Q: An arginine on a target loop faces glutamates on the second helix of a 64-residue minibinder. The target is methylated-DNA--protein-cysteine methyltransferase from Mitsuokella.

Target sequence: MEKIKHIGLYLCPFGFFRIVEEGGAVVAIDVVKERQEEERPSEVTDWAARELHEYLEGERRAFTFPYRLVGTPFRLQVWKELEKVPYGETTTYKRLAEAIGRPGAYHAVGGAVGANPLSICVPCHRVIGTNGSLTGYAWGLPMKEALLELERR

Starting binder: MELTPEERERDRRRRERLLRLSVEWMRAHPDEYTDAQVAEALSAQEEYRRRGDPPWARAGPPRR

This is the structural model for those sequences.
């Protein structure tokens, strides 16, 4: 049976946060450039939107809204290591691969980082190349640069 | 969950800053947005401004 999904669309500097909640937990945070669907927000999507807004203003460094990660065991390992990267710090694909016990698995780790379902909340913007290059980001390098610059302030 | 007048004014200034940053972002990245996408964002900004409070301002438990 299909569960009811709640979808909120919220203005942000990059366009709109698209926040999906299912069963009381956020399951997706995306950035989209236009509102192409009907909204059906919930208290939970509004809660997440408020915390994302506070983060973008530099007033929040950690999130407290309920969320749920769903993925393969490998992807969950990578995302759980990402959750440990503090605000204002970065890591590398190499260090992530080592932390999950898969040294040398850079391509697979890069794939998992790129599959991040929860923009900002799971901080894949904090993963950079060993030489400091940004390399990639699911929502575009300009946004990755902006988030890293925000966190340096 | 009623905001004080000072909190409402602070939130209003923050919202106006966010709206300005959104316009500045789109202007700085014209290759990232179509004219229709810009128009949609400006329309959402007018809705936001008309309402005074963002929809998320009163949802979920307060975090203090």
């Amino acid at each position: 049976m299909e569960k009811i999904k709640h979808i909120g669309l919220y203005l942000c500097p990059f366009g709109f946060f698209r926040i999906v909640e299912e069963g009381g937990a956020v399951v997706a945070i995306d950035v989209v450039k236009e509102r192409q669907e009907e909204e059906r927000p919930s208290e939970v999507t509004d809660w997440a939107a408020r915390e994302l807004h506070e983060y973008l203003e530099g007033e929040r460094r950690a999130f407290t809204f309920p969320y749920r990660l769903v993925g393969t065991p490998f992807r969950l390992q990578v995302w759980k290591e990402l959750e440990k990267v503090p605000y204002g710090e970065t890591t590398t694909y190499k260090r992530l691969a080592e932390a999950i016990g898969r040294p040398g698995a850079y391509h697979a780790v890069g794939g998992a980082v790129g599959a991040n379902p929860l923009s900002i909340c799971v901080p894949c913007h904090r993963v950079i190349g060993t030489n400091g290059s940004l390399t990639g980001y699911a929502w575009g390098l300009p946004m990755k640069e902006a988030l890293l610059e925000l966190e340096r302030r | 969950m009623e905001l004080t007048p000072e909190e409402r004014e602070r939130d209003r200034r923050r919202r106006e800053r966010l709206l300005r940053l959104s316009v500045e972002w789109m202007r700085a990245h014209p290759d990232e947005y179509t004219d229709a996408q810009v128009a949609e964002a400006l329309s959402a900004q007018e809705e936001y401004r008309r309402r005074g409070d963002p929809p998320w301002a009163r949802a979920g438990p307060p975090r203090r």

What kind of evidence is there for its variants?

A: All structures and outcomes here are computed predictions, untested by experiment. Each candidate is compared with the template, the best design so far.

Q: For Y33F, in the loop between the binder's helices, which way does binding move?

A: Downward: predicted binding deteriorates. Binder Tyr33 rests against target Phe14 and Lys33 and hydrogen-bonds to the Phe14 backbone. Phenylalanine lacks the hydroxyl for that bond, but this candidate cannot be placed reliably, so the cause is uncertain.

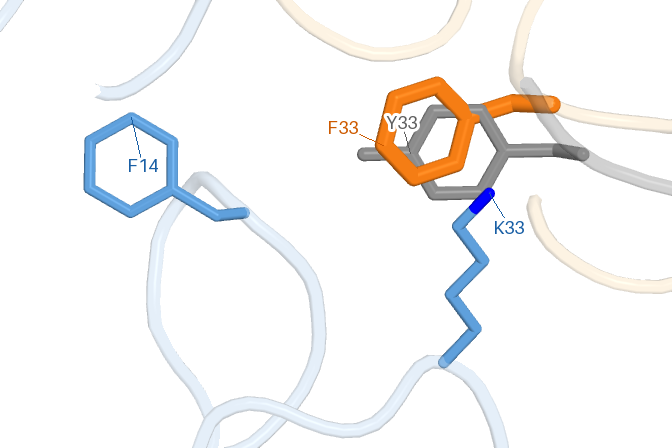
Y33F beside target Phe14 and Lys33, with the old side chain gray, the new one orange and target residues blue. These views use one predicted model apiece and draw its polar contacts as dashes; the text follows the consensus of the predictions, so the two can differ.

Q: Is the candidate with L3R and E40D going to bind worse?

A: No, it is predicted to bind better and becomes the template. On the binder's second helix, Asp40 keeps glutamate's contacts with target Phe16, Glu34 and Arg35, salt bridge included, and adds a hydrogen bond to the Arg35 backbone. Binder position 3 makes no lasting contact either way, though this pairing cannot separate the substitutions.

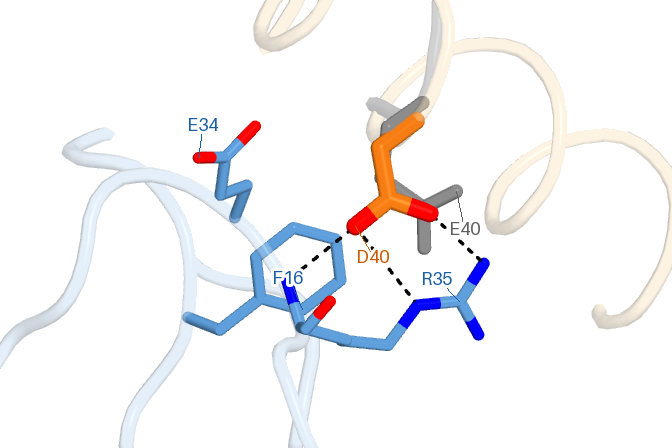
E40D with target Phe16, Glu34 and Arg35.

Q: Is A44G expected to enhance or reduce affinity?

A: To reduce it greatly. Binder Ala44, on the second helix, sits against target Leu11 and Phe16, whereas glycine only grazes target Arg35. Binder Tyr48 also loses its hydrogen bond to the Leu11 backbone. Removing the methyl probably costs both hydrophobic packing and helix stability.

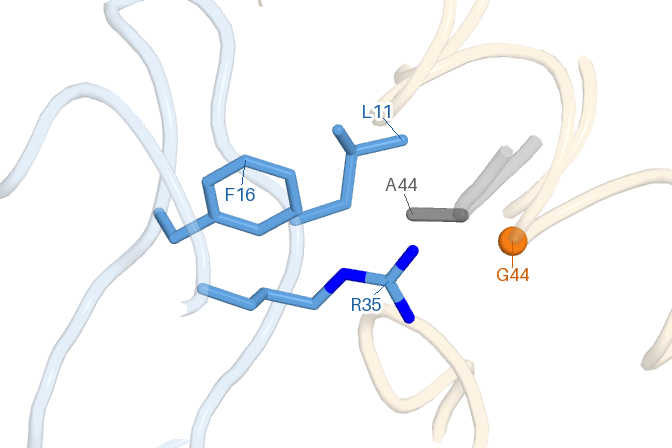
A44G with target Leu11, Phe16 and Arg35.

Q: In which direction do D40Q and A41T take binding?

A: Downward, in the prediction. Binder Gln40 keeps the hydrogen bond to the backbone of target Arg35 but, being neutral, loses the salt bridge. Its neighbor Thr41, like alanine, only brushes target Leu11 and Phe16. The lost charge is a plausible cause, though neither substitution is isolated.

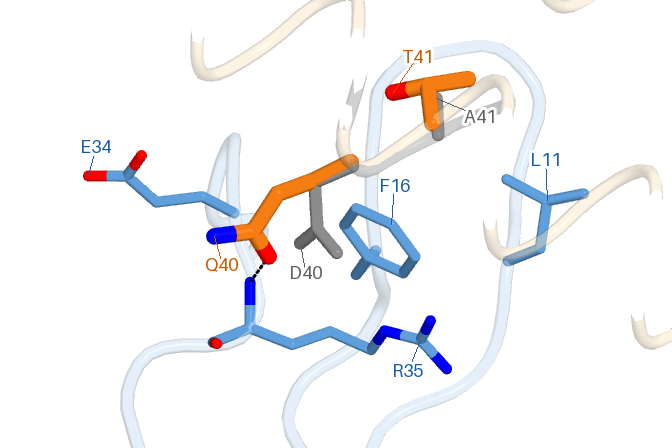
D40Q and A41T with target Leu11, Phe16, Glu34 and Arg35.

Q: Will the Y33D candidate bind worse?

A: No, modelled binding is better, and this is the new template. Binder Asp33 gives up tyrosine's contacts and scarcely reaches target Glu34. Elsewhere, binder Asp31 gains a salt bridge with target Lys33 and binder Ser22 meets target Pro13, while other contacts disappear. These exchanges do not clearly explain the gain.

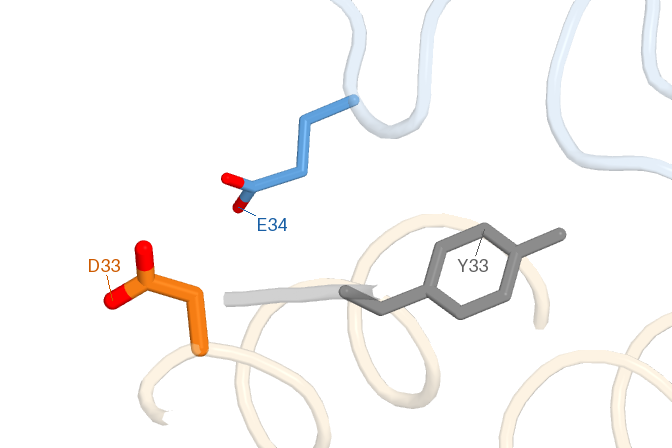
Y33D near target Glu34, with the old binder laid onto the new pose.

Q: Should R14K with R15G raise or lower affinity?

A: They are expected to lower it sharply. On the binder's first helix, Arg14 forms salt bridges with target Glu57 and Glu59; Lys14 keeps only the latter. Binder position 15 has no persistent contact before or after, but a flexible glycine there may destabilize the helix.

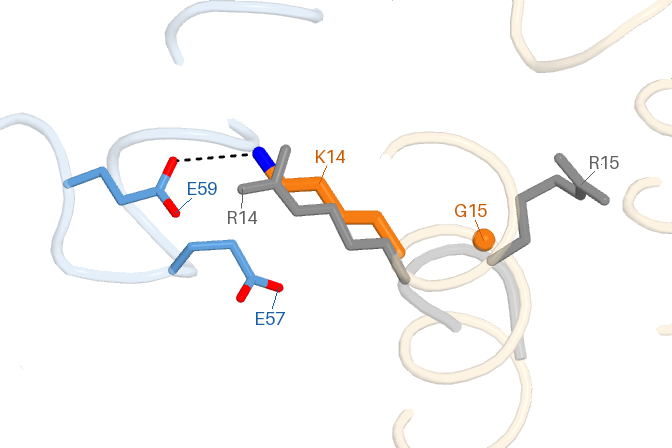
R14K and R15G with target Glu57 and Glu59.

Q: Which way does binding go with R14K, D33Y and Q45H?

A: Upward: predicted binding improves, and all three enter the template. In a shifted pose, binder Lys14 pairs with both target Glu57 and Glu59, Tyr33 regains target Phe14 and Lys33, and second-helix His45 reaches target Leu11, where glutamine had no steady partner. No single substitution earns the credit, but lysine's fit here points toward Gly15 as the previous candidate's problem.

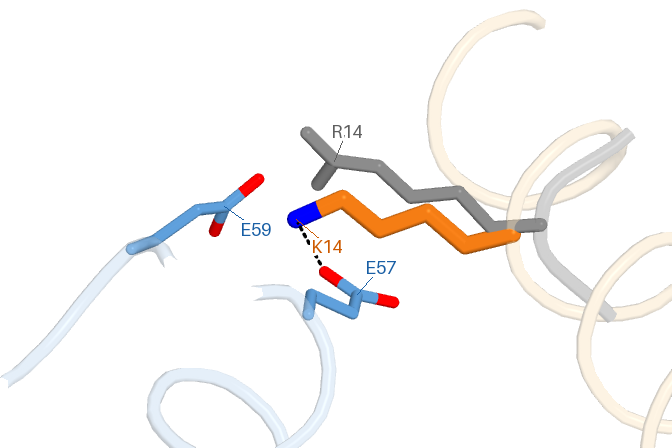
R14K with target Glu57 and Glu59.

Q: Does G60W, in the binder's tail loop, make binding worse?

A: Yes, worse by prediction. Binder Gly60 only skims target Arg35. Tryptophan reaches target Glu43 and Trp47, but binder Ala59 and Pro62 lose Arg35, and Ala59 also leaves target Leu9. The bulky ring seems to gain contacts at its neighbors' expense.

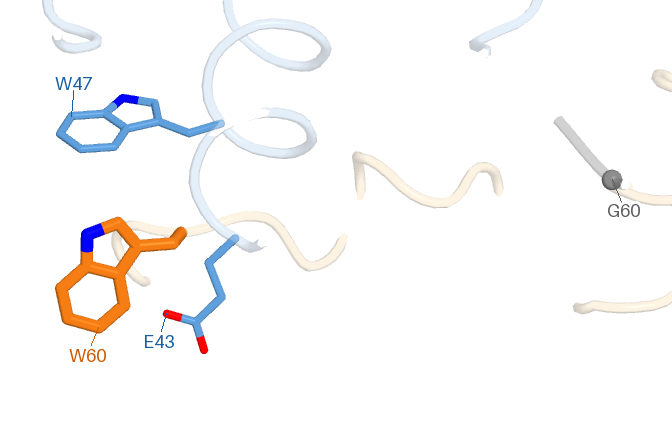
G60W with target Glu43 and Trp47, the old binder laid onto the new pose.

Q: Are R17E, S22D and D40N together affinity-enhancing or affinity-reducing?

A: Expected to be strongly reducing, with no dependable pose. In the template, binder Arg17 on the first helix pairs with target Glu57, binder Asp40 pairs with target Arg35, and binder Ser22 lies near target Cys12 and Pro13. Reversing one charge, removing another and adding a third could each contribute.

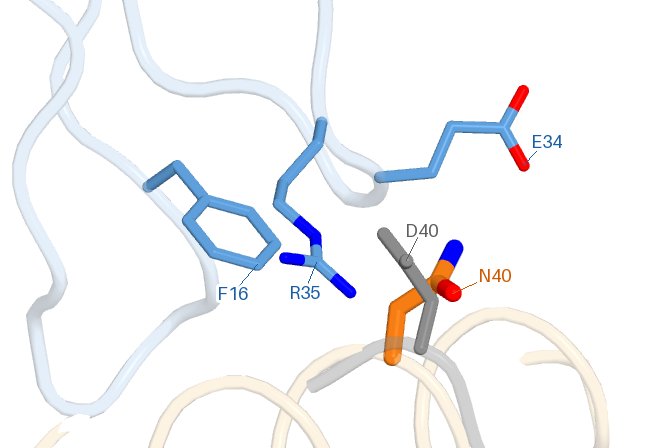
D40N with target Phe16, Glu34 and Arg35, the candidate laid onto the template's pose.

Q: For W56M, what is the direction of any change?

A: Steeply downward for computed binding. Binder Trp56, in the tail, lies across Asp46, Ala49 and Arg50 on a target helix. Methionine touches target His53 instead, the pose shifts, and binder Ala44, His45 and Tyr48 all leave target Leu11. The broad ring probably helps position the whole binder.

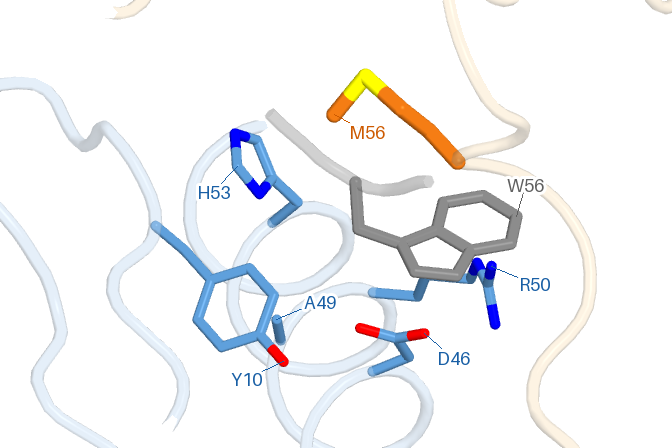
W56M with target Tyr10, Asp46, Ala49, Arg50 and His53.

Q: Is a candidate carrying S22N, D40E and W56Y going to bind worse?

A: Yes, it is predicted to be far worse, and no trustworthy arrangement emerges. The substitutions enlarge the side chain near target Pro13, lengthen the acid facing target Arg35 and shrink the ring on the target helix. Their shares of the loss cannot be separated.

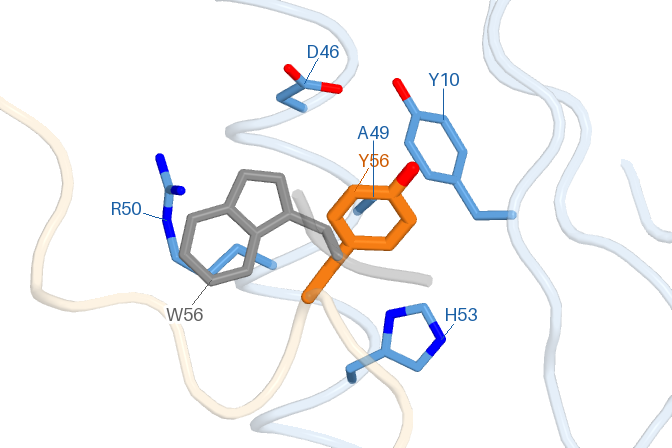
W56Y with target Tyr10, Asp46, Ala49, Arg50 and His53.

Q: Would Q37H enhance affinity or reduce it?

A: It is expected to do neither, so the template stays. On the binder's second helix, His37 keeps glutamine's packing against target Lys33 and Glu34 and adds a hydrogen bond to Glu34. The pose shifts, however, and binder Ala44 and His45 lose target Leu11, so gains and losses may cancel.

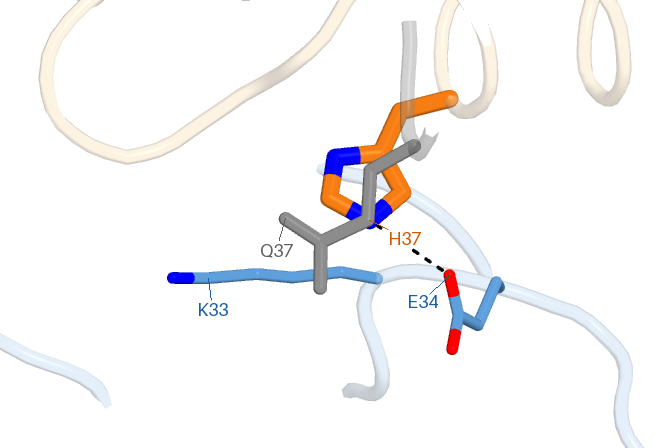
Q37H with target Lys33 and Glu34.

Q: How does binding change with D40L?

A: It deteriorates in the prediction. Binder Leu40 fits against target Phe16, Glu34 and Arg35, but cannot make aspartate's salt bridge or hydrogen bond with Arg35. Nonpolar contact apparently does not replace that polar pairing.

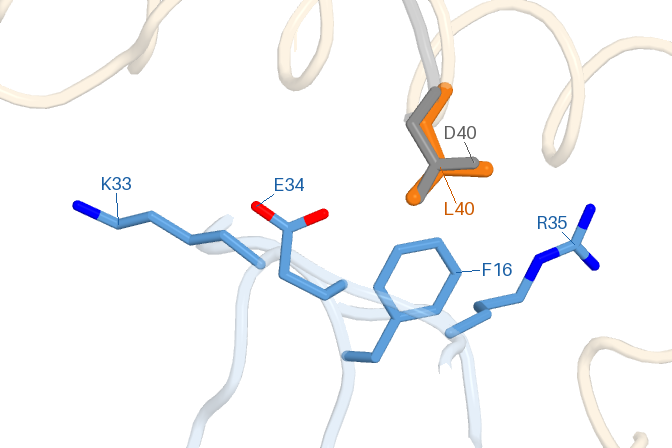
D40L with target Phe16, Lys33, Glu34 and Arg35.

Q: Will D40E alone bind worse?

A: Yes, modelled binding is worse. Binder Glu40 retains both polar links to target Arg35, yet binder Ala59 loses target Phe16 and binder Pro62 loses target Gln36 and Glu37. The longer side chain may displace the tail, suggesting that length matters alongside charge.

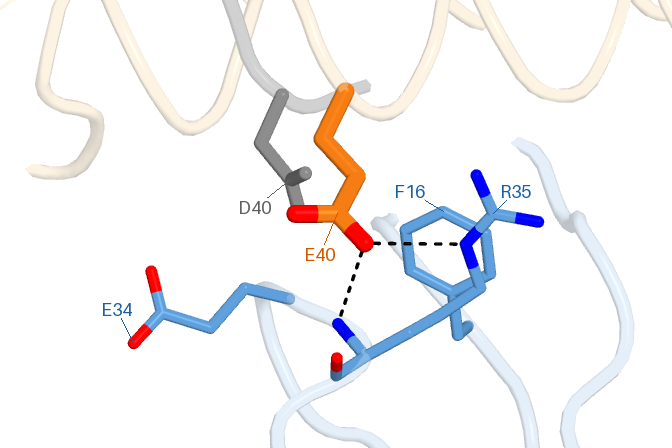
D40E with target Phe16, Glu34 and Arg35.

Q: Is E32I likely to strengthen or weaken affinity?

A: Neither is expected, and the template keeps Glu32. In the binder's connecting loop, isoleucine loses the salt bridge to target Lys33 but preserves the hydrogen bond from its own backbone. That salt bridge appears dispensable, or is offset by new contacts elsewhere.

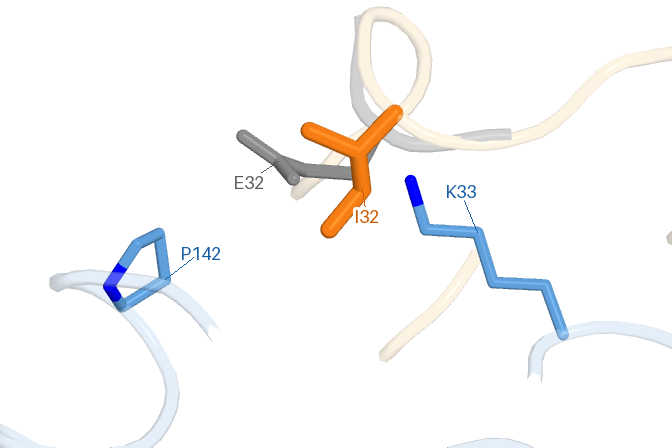
E32I with target Lys33 and Pro142.

Q: Where do W25L, Q37D and R58H send binding?

A: Far downward, as predicted binding goes. First-helix Trp25 of the binder covers target Pro13, Phe14, Pro142, Met143 and Ala146; leucine reaches only Phe14. Binder Asp37 loses target Glu34, tail residue His58 lacks arginine's salt bridge to target Asp46, and binder Asp40 loses its bridge to target Arg35. Both hydrophobic and charged losses may contribute.

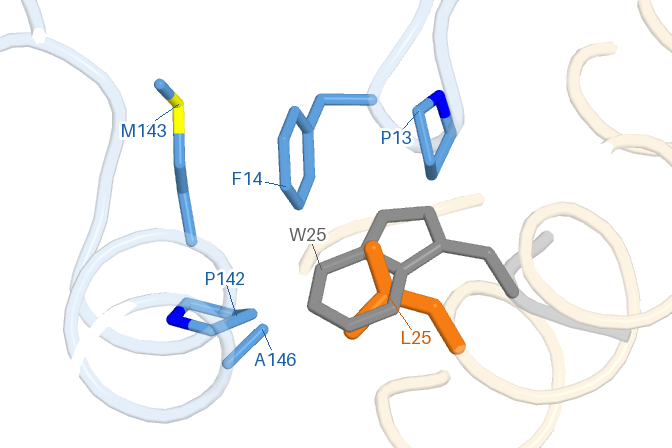
W25L with target Pro13, Phe14, Pro142, Met143 and Ala146.

Q: Does combining Q37Y and G60D make binding worse?

A: Yes, much worse in the prediction. Binder Tyr37 trades target Glu34 for Gly15 and Phe16. The backbone of binder Asp60 bonds to target Arg35, while binder Asp40 loses its hydrogen bond and packing there. Either substitution might be disturbing the fit around that arginine.

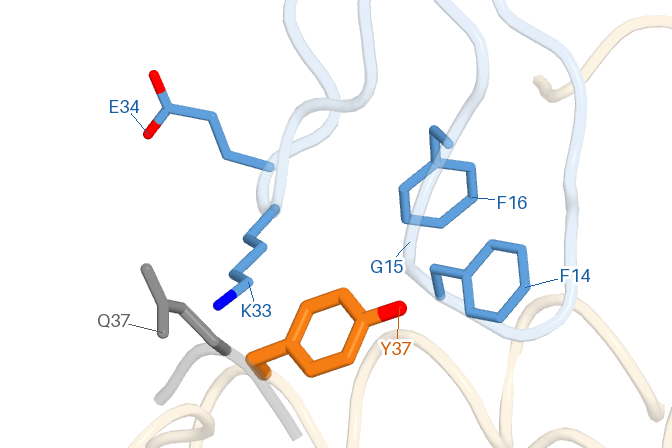
Q37Y with target Phe14, Gly15, Phe16, Lys33 and Glu34.

Q: Is S22E expected to be enhancing or reducing?

A: Severely reducing for predicted affinity. Binder Ser22, on the first helix, lightly touches target Cys12 and Pro13. A longer, charged side chain may not fit beside this largely nonpolar loop, though there is no reliable pose to confirm it.

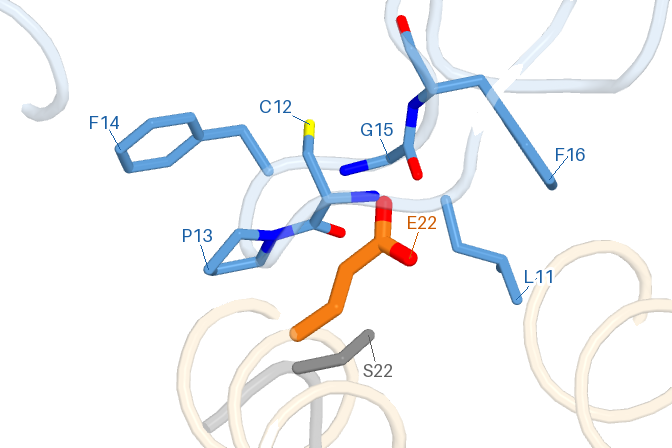
S22E with target Leu11 through Phe16, the candidate laid onto the template's pose.

Q: Which design ranks best overall?

A: The one carrying L3R, R14K, E40D and Q45H, with Tyr33 restored. It is predicted to bind far better than the start, with a confidently modelled interface.

Its sequence: MERTPEERERDRRKRERLLRLSVEWMRAHPDEYTDAQVADALSAHEEYRRRGDPPWARAGPPRR

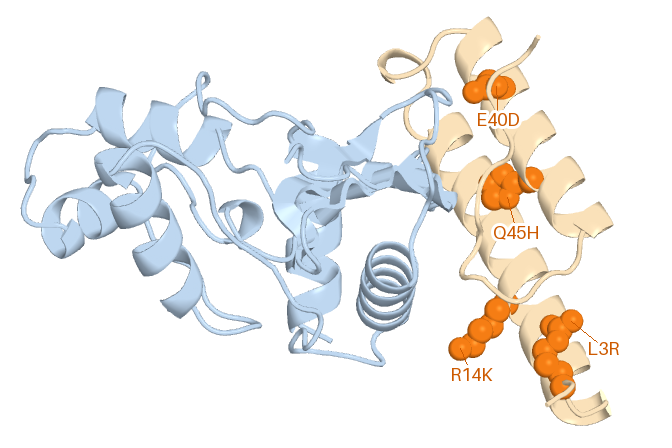
The whole final complex, target pale blue and binder pale orange, with side chains that differ from the start as orange spheres.

Q: What does this target want from a binder?

A: The predictions favor a short acid at binder position 40 facing target Arg35, tryptophan at 56 against the target helix, and alanine at 44 against target Leu11 and Phe16. With less direct support, they favor binder Trp25 over the hydrophobic patch around target Phe14, positive side chains at 14 and 17 toward the target's Glu57 and Glu59 patch, His45 beside target Leu11, and Arg58 near target Asp46.

Binder position 32 tolerates isoleucine and 37 histidine, while 33 accommodates tyrosine or aspartate but fares worse with phenylalanine. The predictions disfavor glycine in the binder's helices, tryptophan at 60, longer or neutral side chains at 40, and glutamate in place of the small serine at 22.